# A minibinder for a Halobacteriales DUF2795 domain-containing protein

The binder covers a mostly helical surface of its target, a DUF2795 domain-containing protein from unclassified Halobacteriales. Tyrosines and aliphatic side chains lie there among acidic and basic residues.

Target sequence: MRINDTYDAFEQTYSYPVDRETVIETMGDRTVESPHGTNETIAEILTRAETETYETSRDLCDVFAGHLSDQYIGRKFYDDRGDNVGTTPNTRT

Starting binder, 93 residues: SNRAVIRAFLRFAEEVERAGGDPELTVRALRRLRRRLLRNASPGEQGLVRRIKEAAKRTLARYFDEEEAKKLNAAVDINFQLVDYMLDKAARQ

Predicted complex (target, then binder):
Amino acid sequence: MRINDTYDAFEQTYSYPVDRETVIETMGDRTVESPHGTNETIAEILTRAETETYETSRDLCDVFAGHLSDQYIGRKFYDDRGDNVGTTPNTRT
Amino acid sequence: SNRAVIRAFLRFAEEVERAGGDPELTVRALRRLRRRLLRNASPGEQGLVRRIKEAAKRTLARYFDEEEAKKLNAAVDINFQLVDYMLDKAARQ
Repeated sequence: MRINDTYDAFEQTYSYPVDRETVIETMGDRTVESPHGTNETIAEILTRAETETYETSRDLCDVFAGHLSDQYIGRKFYDDRGDNVGTTPNTRT
Repeated sequence: SNRAVIRAFLRFAEEVERAGGDPELTVRALRRLRRRLLRNASPGEQGLVRRIKEAAKRTLARYFDEEEAKKLNAAVDINFQLVDYMLDKAARQ
């Protein structure tokens, strides 16, 4: 899917509020075209988010866009099973 | 409003300067810019938003080499694509 087609689908497909599980079940396997990056599925993008319920299509689109851009920081947010996220001493130098 | 939109960019420029060439901190600054623009930009301000997008790319070019700037410019495009999408939608109401 192109990115704007994904936003259209989020706007047109769901009644809000909608939970992440519903979006993943219905649309999660769809691949998103990422310029100069790796194409990811909607499920791969949204499972990185902490937000599990979206009050409006804008909220879902905002969370999606935020995590779609994760790949452009040279590495995605490292997941070491959640224990050290945000508190790990291994930061930039 | 124009003032709030300009202020959002000035905050972004400060945050990127403080990031000191760290791409993760820079992408976090870019997400904050997107959210501030989504909250504060109105239909009729699309020209200003477009100028801010180009200014954001010029800001990144000061701190990153060509290869990394290409990746970060893709992140700029993704974040501003949602702003443009929402402004275009709002303009049709």

The binder's helix 2 runs past target Arg58, Asp62, Asp70 and Ile73, while its helix 4 reaches from target Tyr72 to Tyr7 and Glu11. Every structure and binding outcome here comes from computation, not experiment.

Each candidate is compared with the template, the best design so far. Changes always refer to the binder, and target residues are marked as such.

## The central helical face and its borders

Q: I only have budget for improvements. Does p.Leu38Lys + p.Leu82Lys + p.Lys89Leu qualify?

A: It doesn't; predicted binding falls sharply, and no reliable pose emerges. In the template, Leu82 nestles against target Tyr7, Cys61, Asp62 and Ala65, Lys89 pairs with target Glu11, and the Leu38 backbone hydrogen-bonds to target Arg58. Burying a charge while removing a salt bridge is a plausible cause.

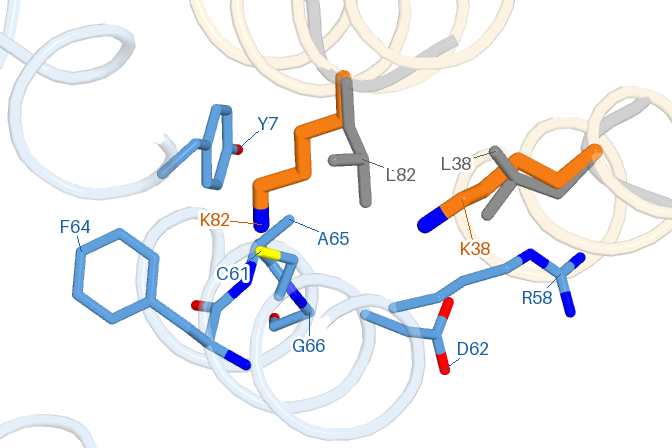
p.Leu82Lys and p.Leu38Lys are laid onto the template's pose near target Tyr7, Arg58 and Cys61, with old side chains gray, new ones orange and target residues blue. The close-ups each come from a single predicted structure, whose polar contacts are dashed; a bond that most other predictions lack is treated as absent in the text.

Q: Does p.Lys71Glu + p.Asn79His bind more tightly than the template?

A: No, less tightly, by prediction. Lys71 only grazes target Tyr72, whereas Glu71 rests against target Lys76, and His79 turns a faint contact with target Ser69 into a hydrogen bond. However, the binder shifts, gaining contacts at target Lys76 and Phe77 while losing some at Gly66, Tyr72 and Ile73, apparently a poor trade.

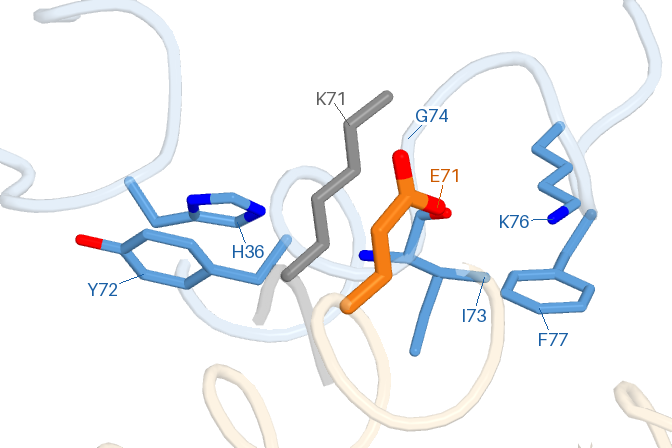
p.Lys71Glu is shown near target Tyr72, Lys76 and Phe77.

Q: Is p.Arg28Gln + p.Lys71Arg better, worse or the same for binding?

A: Better in the prediction, and this candidate becomes the template. Position 28 has no lasting target contact before or after. Arg71 keeps the positive charge and brushes target Gly74 as well as Tyr72. Such light contacts do not explain the gain.

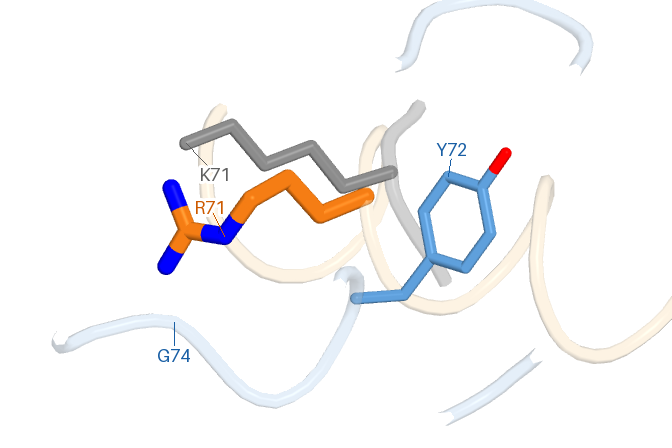
p.Lys71Arg is shown beside target Tyr72 and Gly74.

Q: Is complex formation favoured or disfavoured by p.Val27Leu + p.Arg31Asn + p.Asp65Ser?

A: Favoured, as modelled, and all three changes carry forward. Val27 reaches only target Ile73, while the longer leucine also covers target Ser69 and Asp70. Asn31 gives up arginine's salt bridge to target Asp70 and hydrogen bond to target Gly66, Arg35 adds packing against target Asp62, and position 65 stays off the interface. Broader packing may outweigh the lost polar bonds.

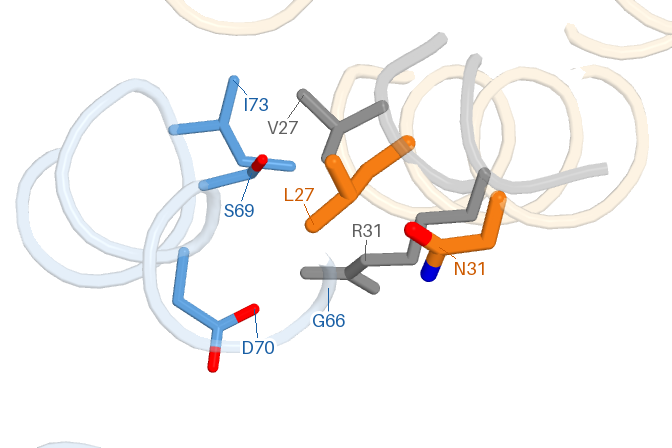
p.Val27Leu and p.Arg31Asn are shown with target Gly66, Ser69, Asp70 and Ile73.

## The target's N-terminal helix and the rim around its Tyr72

Q: Does p.Gln81Ile + p.Tyr85Gln + p.Lys89Arg affect binding?

A: It seems to: predicted binding weakens greatly, and the binder cannot be placed with confidence. In the template, Gln81 hydrogen-bonds to target Asn4, Tyr85 lies against target Tyr7 and bonds to Asp8 and Glu11, and Lys89 pairs with that glutamate. Arginine preserves the charge, so the lost amide and phenol ring are likelier causes.

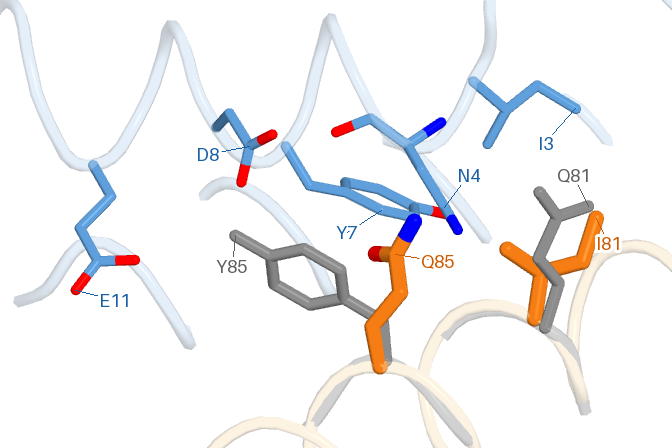
p.Tyr85Gln and p.Gln81Ile are laid onto the template's pose near target Asn4, Tyr7 and Asp8.

Q: Does p.Gly44Ser + p.Leu60Asn + p.Glu68Asp improve binding?

A: No, it is predicted to be roughly neutral, so the template stays. Positions 44 and 60 never engage the target steadily. The shorter Asp68 loses a glancing contact with target Lys76, while Arg71 settles against target Tyr72.

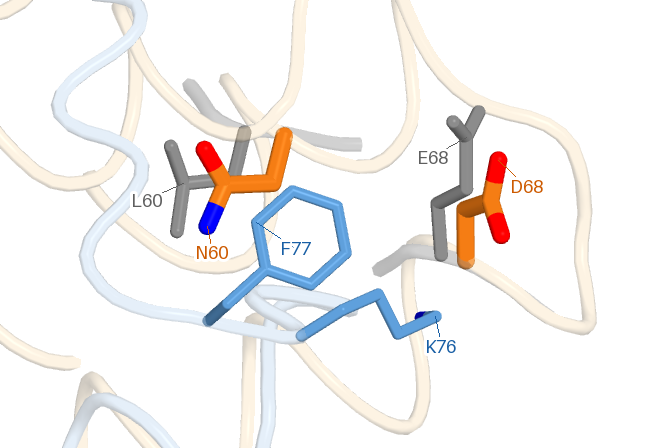
p.Glu68Asp and p.Leu60Asn are shown with target Lys76 and Phe77.

Q: Does p.Leu38Met + p.Arg71His + p.Ile78Leu qualify as an improvement?

A: It doesn't; computed binding drops steeply. Met38 keeps the backbone bond to target Arg58 and adds packing there. His71 grazes target Tyr72 and removes a like charge near target Lys76. Leu78 retains target Leu68 and Tyr72 but loses Pro35, suggesting that isoleucine's branching fits better, although that change is not isolated.

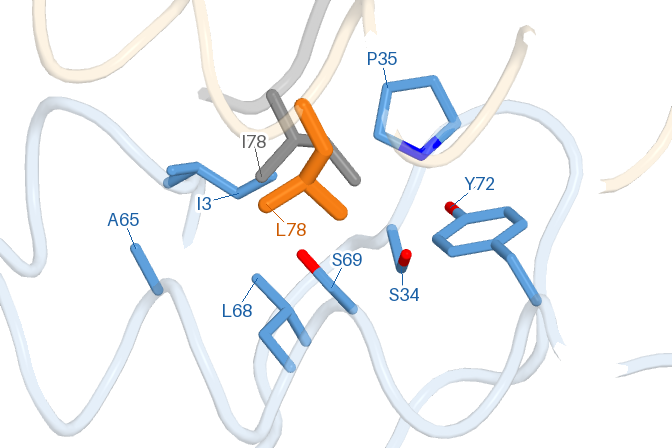
p.Ile78Leu is shown among target Pro35, Leu68 and Tyr72.

Q: Does p.Arg3Phe + p.Glu24Arg bind more tightly than the template?

A: No, far less tightly in the model. Position 3 remains off the interface, and Arg24 loses glutamate's light touch on target Ile73. The binder shifts and Pro23 also leaves that isoleucine, but the contacts do not reveal why.

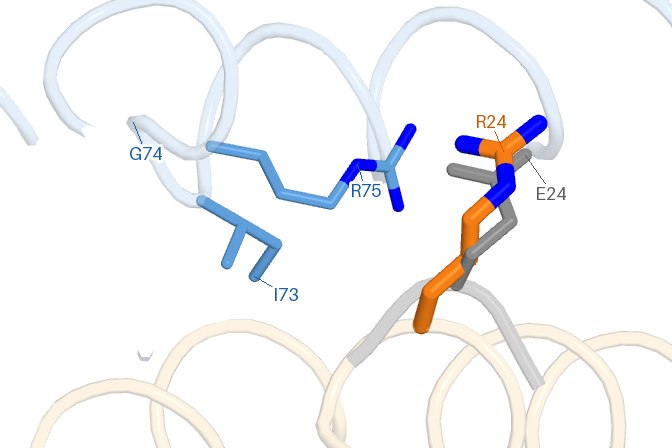
p.Glu24Arg is shown near target Ile73, Gly74 and Arg75.

## The patches around target Tyr7 and Tyr72

Q: Is p.Glu24Ser + p.Arg39Gln + p.Leu82Ile better, worse or the same?

A: Much worse, by prediction. Ser24 still skims target Ile73, Gln39 loses a faint contact with target Arg58, and Ile82 keeps leucine's partners, target Tyr7, Cys61 and Ala65. The cost may be indirect: target Asp62 loses its backbone hydrogen bond from Arg34 and its packing with Arg35.

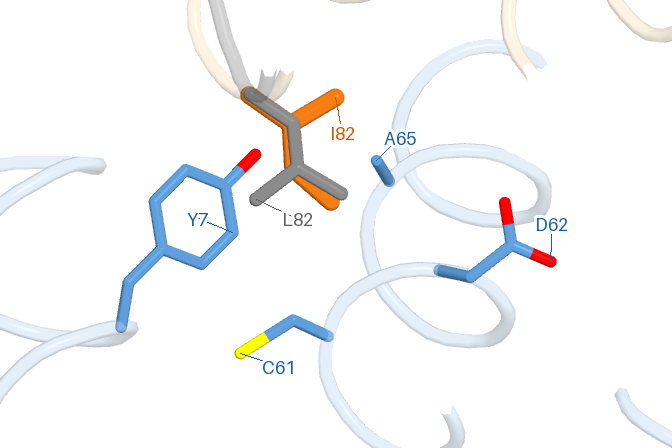
p.Leu82Ile is shown with target Tyr7, Cys61, Asp62 and Ala65.

Q: Is complex formation favoured or disfavoured by p.Ala75Met + p.Tyr85Arg?

A: Strongly disfavoured in the computation, which finds no dependable arrangement. The template's Ala75 sits against target Tyr72, where methionine may be too bulky. Arg85 could complement target Asp8 and Glu11, but lacks the ring that Tyr85 lays against target Tyr7. Either change could be responsible.

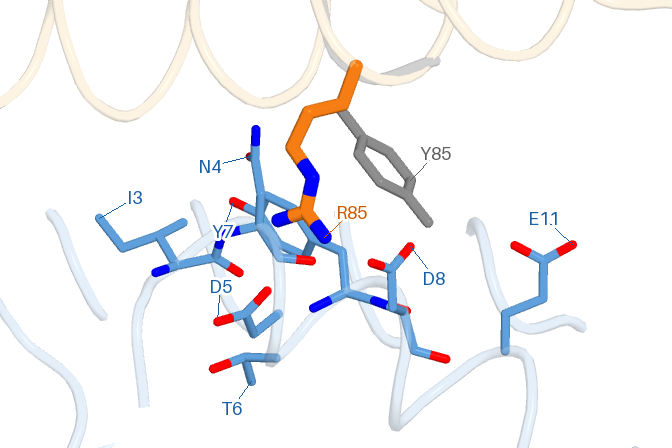
p.Tyr85Arg is laid onto the template's pose near target Tyr7, Asp8 and Glu11.

Q: Does p.Glu24Asn + p.Asn31Tyr + p.Ala75Ser affect binding?

A: It seems to: modelled binding weakens greatly. Asn24 still grazes target Ile73. Tyr31 hydrogen-bonds to the backbone of target Gly66, which asparagine hardly reaches, and Ser75 trades packing against target Tyr72 for a bond to the target Ser69 backbone. The binder moves and Ile78 leaves target Pro35, so the new bonds may come at the expense of fit.

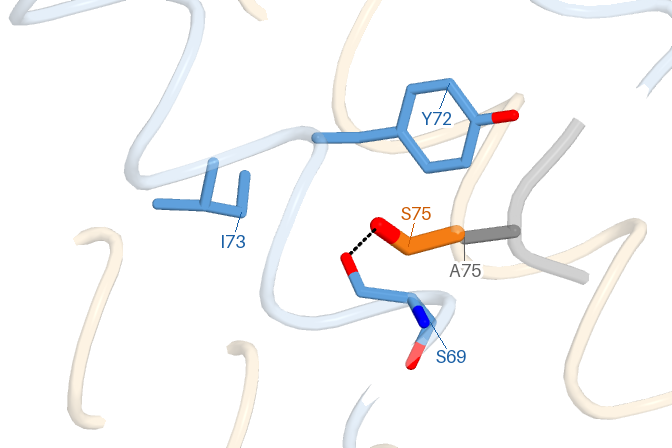
p.Ala75Ser is shown beside target Ser69, Tyr72 and Ile73.

## From target Ile73 across to Asn4

Q: Does p.Glu24Val + p.Leu27Val + p.Gln81Arg improve binding?

A: No, it makes predicted binding worse. Val24 remains marginal at target Ile73, and Val27 no longer reaches target Ser69 or Asp70. Arg81 keeps the packing against target Ile3 and Asn4 but loses glutamine's hydrogen bond, while Ile78 loses target Pro35. These effects cannot be separated here.

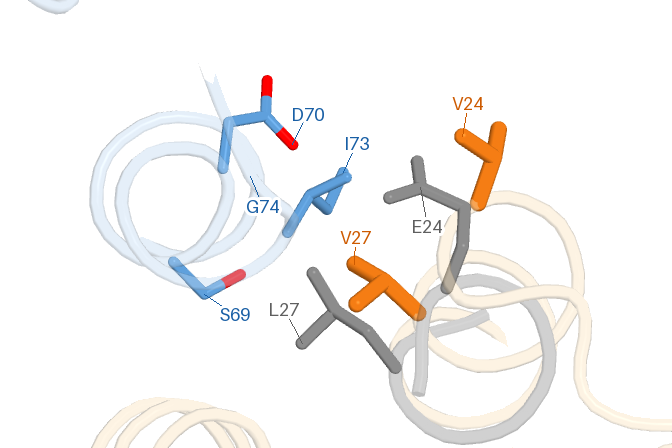
p.Leu27Val and p.Glu24Val are shown with target Ser69, Asp70 and Ile73.

Q: Does p.Glu24Arg + p.Leu25Arg qualify as an improvement?

A: It doesn't; predicted binding is flat. Arg24 now rests against target Ile73, which glutamate only brushes, and position 25 stays out of contact. Arg24 is thus tolerable here, hinting that p.Arg3Phe drives the loss in the earlier pairing.

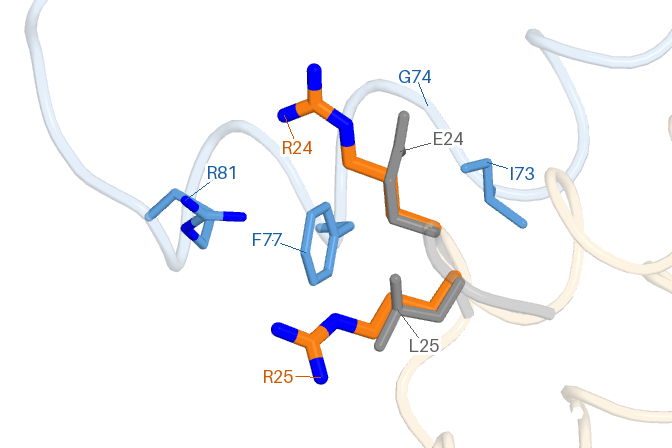
p.Glu24Arg and p.Leu25Arg are shown near target Ile73 and Phe77.

Q: Does p.Glu24Ile + p.Ala75His + p.Tyr85His bind more tightly than the template?

A: No, it is expected to bind far less tightly, with no trustworthy pose. Glu24 has little contact to lose. Histidine may crowd target Tyr72 where Ala75 fits, and may be too short to reproduce Tyr85's bonds to target Asp8 and Glu11.

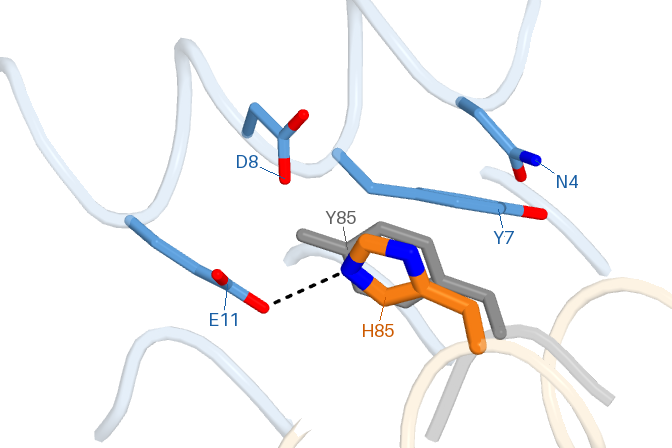
p.Tyr85His is shown with target Asn4, Tyr7, Asp8 and Glu11.

Q: Is p.Asn31His + p.Asn79Ser better, worse or the same?

A: Worse, as computed. His31 firms up the contact with target Gly66 and bonds to target Asp70, but Ser79 loses asparagine's hydrogen bond to target Ser69. Helix 4 gains contacts at target His36, Asp62 and Ala65, which seem not to compensate for Ala75 leaving target Tyr72 and Ile78 leaving target Pro35.

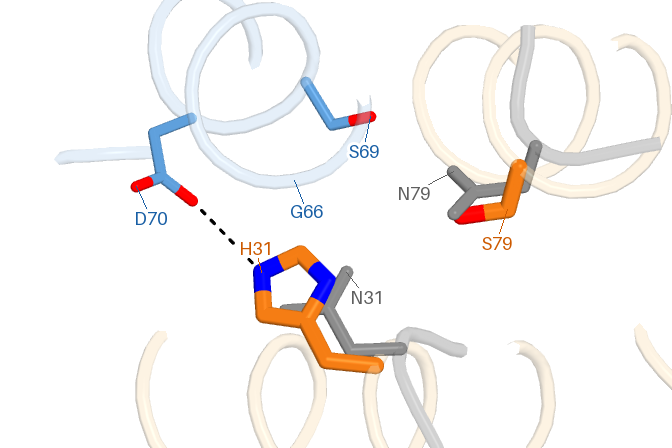
p.Asn31His and p.Asn79Ser are shown with target Gly66, Ser69 and Asp70.

Q: Is complex formation favoured or disfavoured by p.Leu27Val + p.Lys57Tyr + p.Ala74Lys?

A: Neither; predicted formation is about the same. Val27 again gives up target Ser69 and Asp70, and position 57 stays off the interface. Lys74 keeps target Tyr72 and adds His36, while Arg71 engages target Tyr72 and Gly74. Gains and losses may cancel.

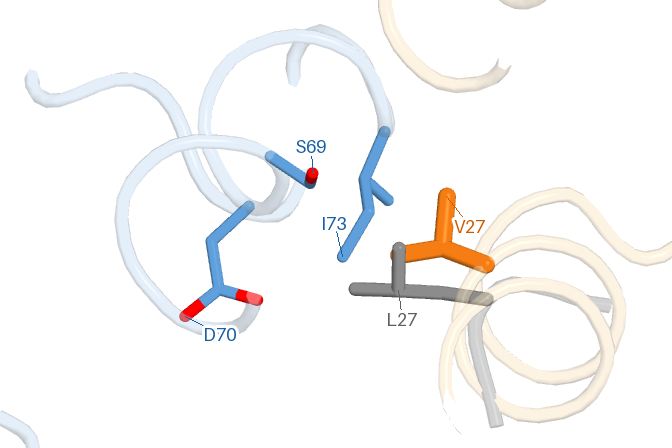
p.Leu27Val is shown beside target Ser69, Asp70 and Ile73.

Q: Does p.Leu38Glu + p.Leu82Lys affect binding?

A: It seems to: predicted binding weakens severely, leaving no credible pose. Leu38 bonds to target Arg58 through its backbone, which glutamate could also do. Suspicion therefore falls on Lys82, which again brings charge to the nonpolar patch of target Tyr7, Cys61 and Ala65.

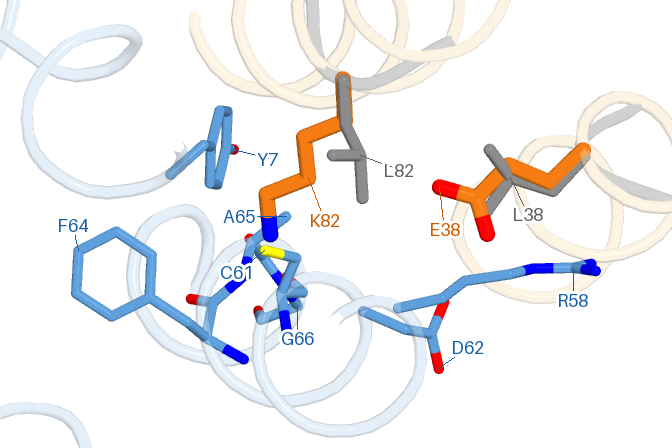
p.Leu82Lys and p.Leu38Glu are laid onto the template's pose near target Tyr7, Arg58, Cys61 and Ala65.

Q: Does p.Asn31His + p.Gln81Glu improve binding?

A: No, it makes modelled binding much worse. His31 again engages target Gly66 and Asp70. Glu81 retains packing against target Ile3 and Asn4 but loses the hydrogen bond, perhaps because a carboxylate cannot donate one. Ile78 also exchanges target Pro35 for Ser69.

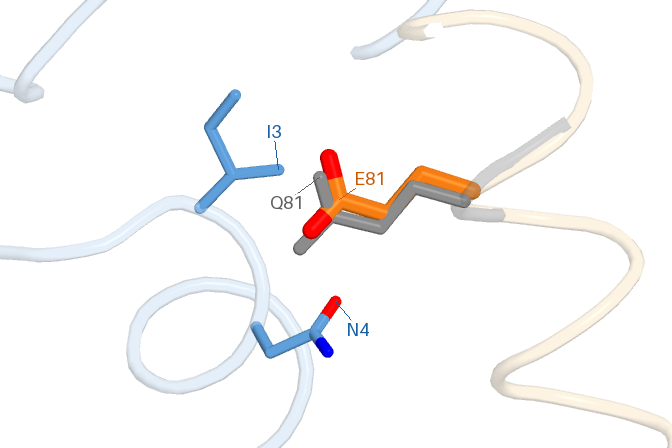
p.Gln81Glu is shown beside target Ile3 and Asn4.

## The whole interface

The best design carries p.Val27Leu + p.Arg28Gln + p.Arg31Asn + p.Asp65Ser + p.Lys71Arg. It is predicted to bind far better than the start, with a confidently modelled interface.

Final binder: SNRAVIRAFLRFAEEVERAGGDPELTLQALNRLRRRLLRNASPGEQGLVRRIKEAAKRTLARYFSEEEAKRLNAAVDINFQLVDYMLDKAARQ

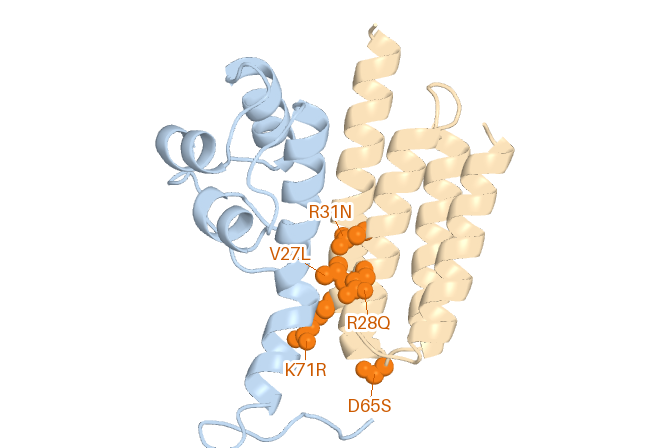
The final complex shows the target in pale blue and the binder in pale orange, with changed side chains as orange spheres.

The predictions favour a nonpolar core on binder helix 4: small Ala75 against target Tyr72, Ile78 reaching target Pro35, and Leu82 against target Tyr7, Cys61 and Ala65. Around it, they favour the amides Asn79 and Gln81 for target Ser69 and Asn4, aromatic Tyr85 for target Tyr7, Asp8 and Glu11, and positive Lys89 for target Glu11. On helix 2, the favoured design sets Pro23 and Leu27 against target Ile73, and Arg34 and Arg35 against target Asp62.

Because the changes come in groups, individual preferences remain inferences. The predictions argue against charge at binder positions 81 and 82, larger side chains at 75, and replacing Tyr85. They also discourage adding hydrogen bonds at the cost of existing packing: every candidate seen to lose the contact with target Pro35 is predicted to bind worse.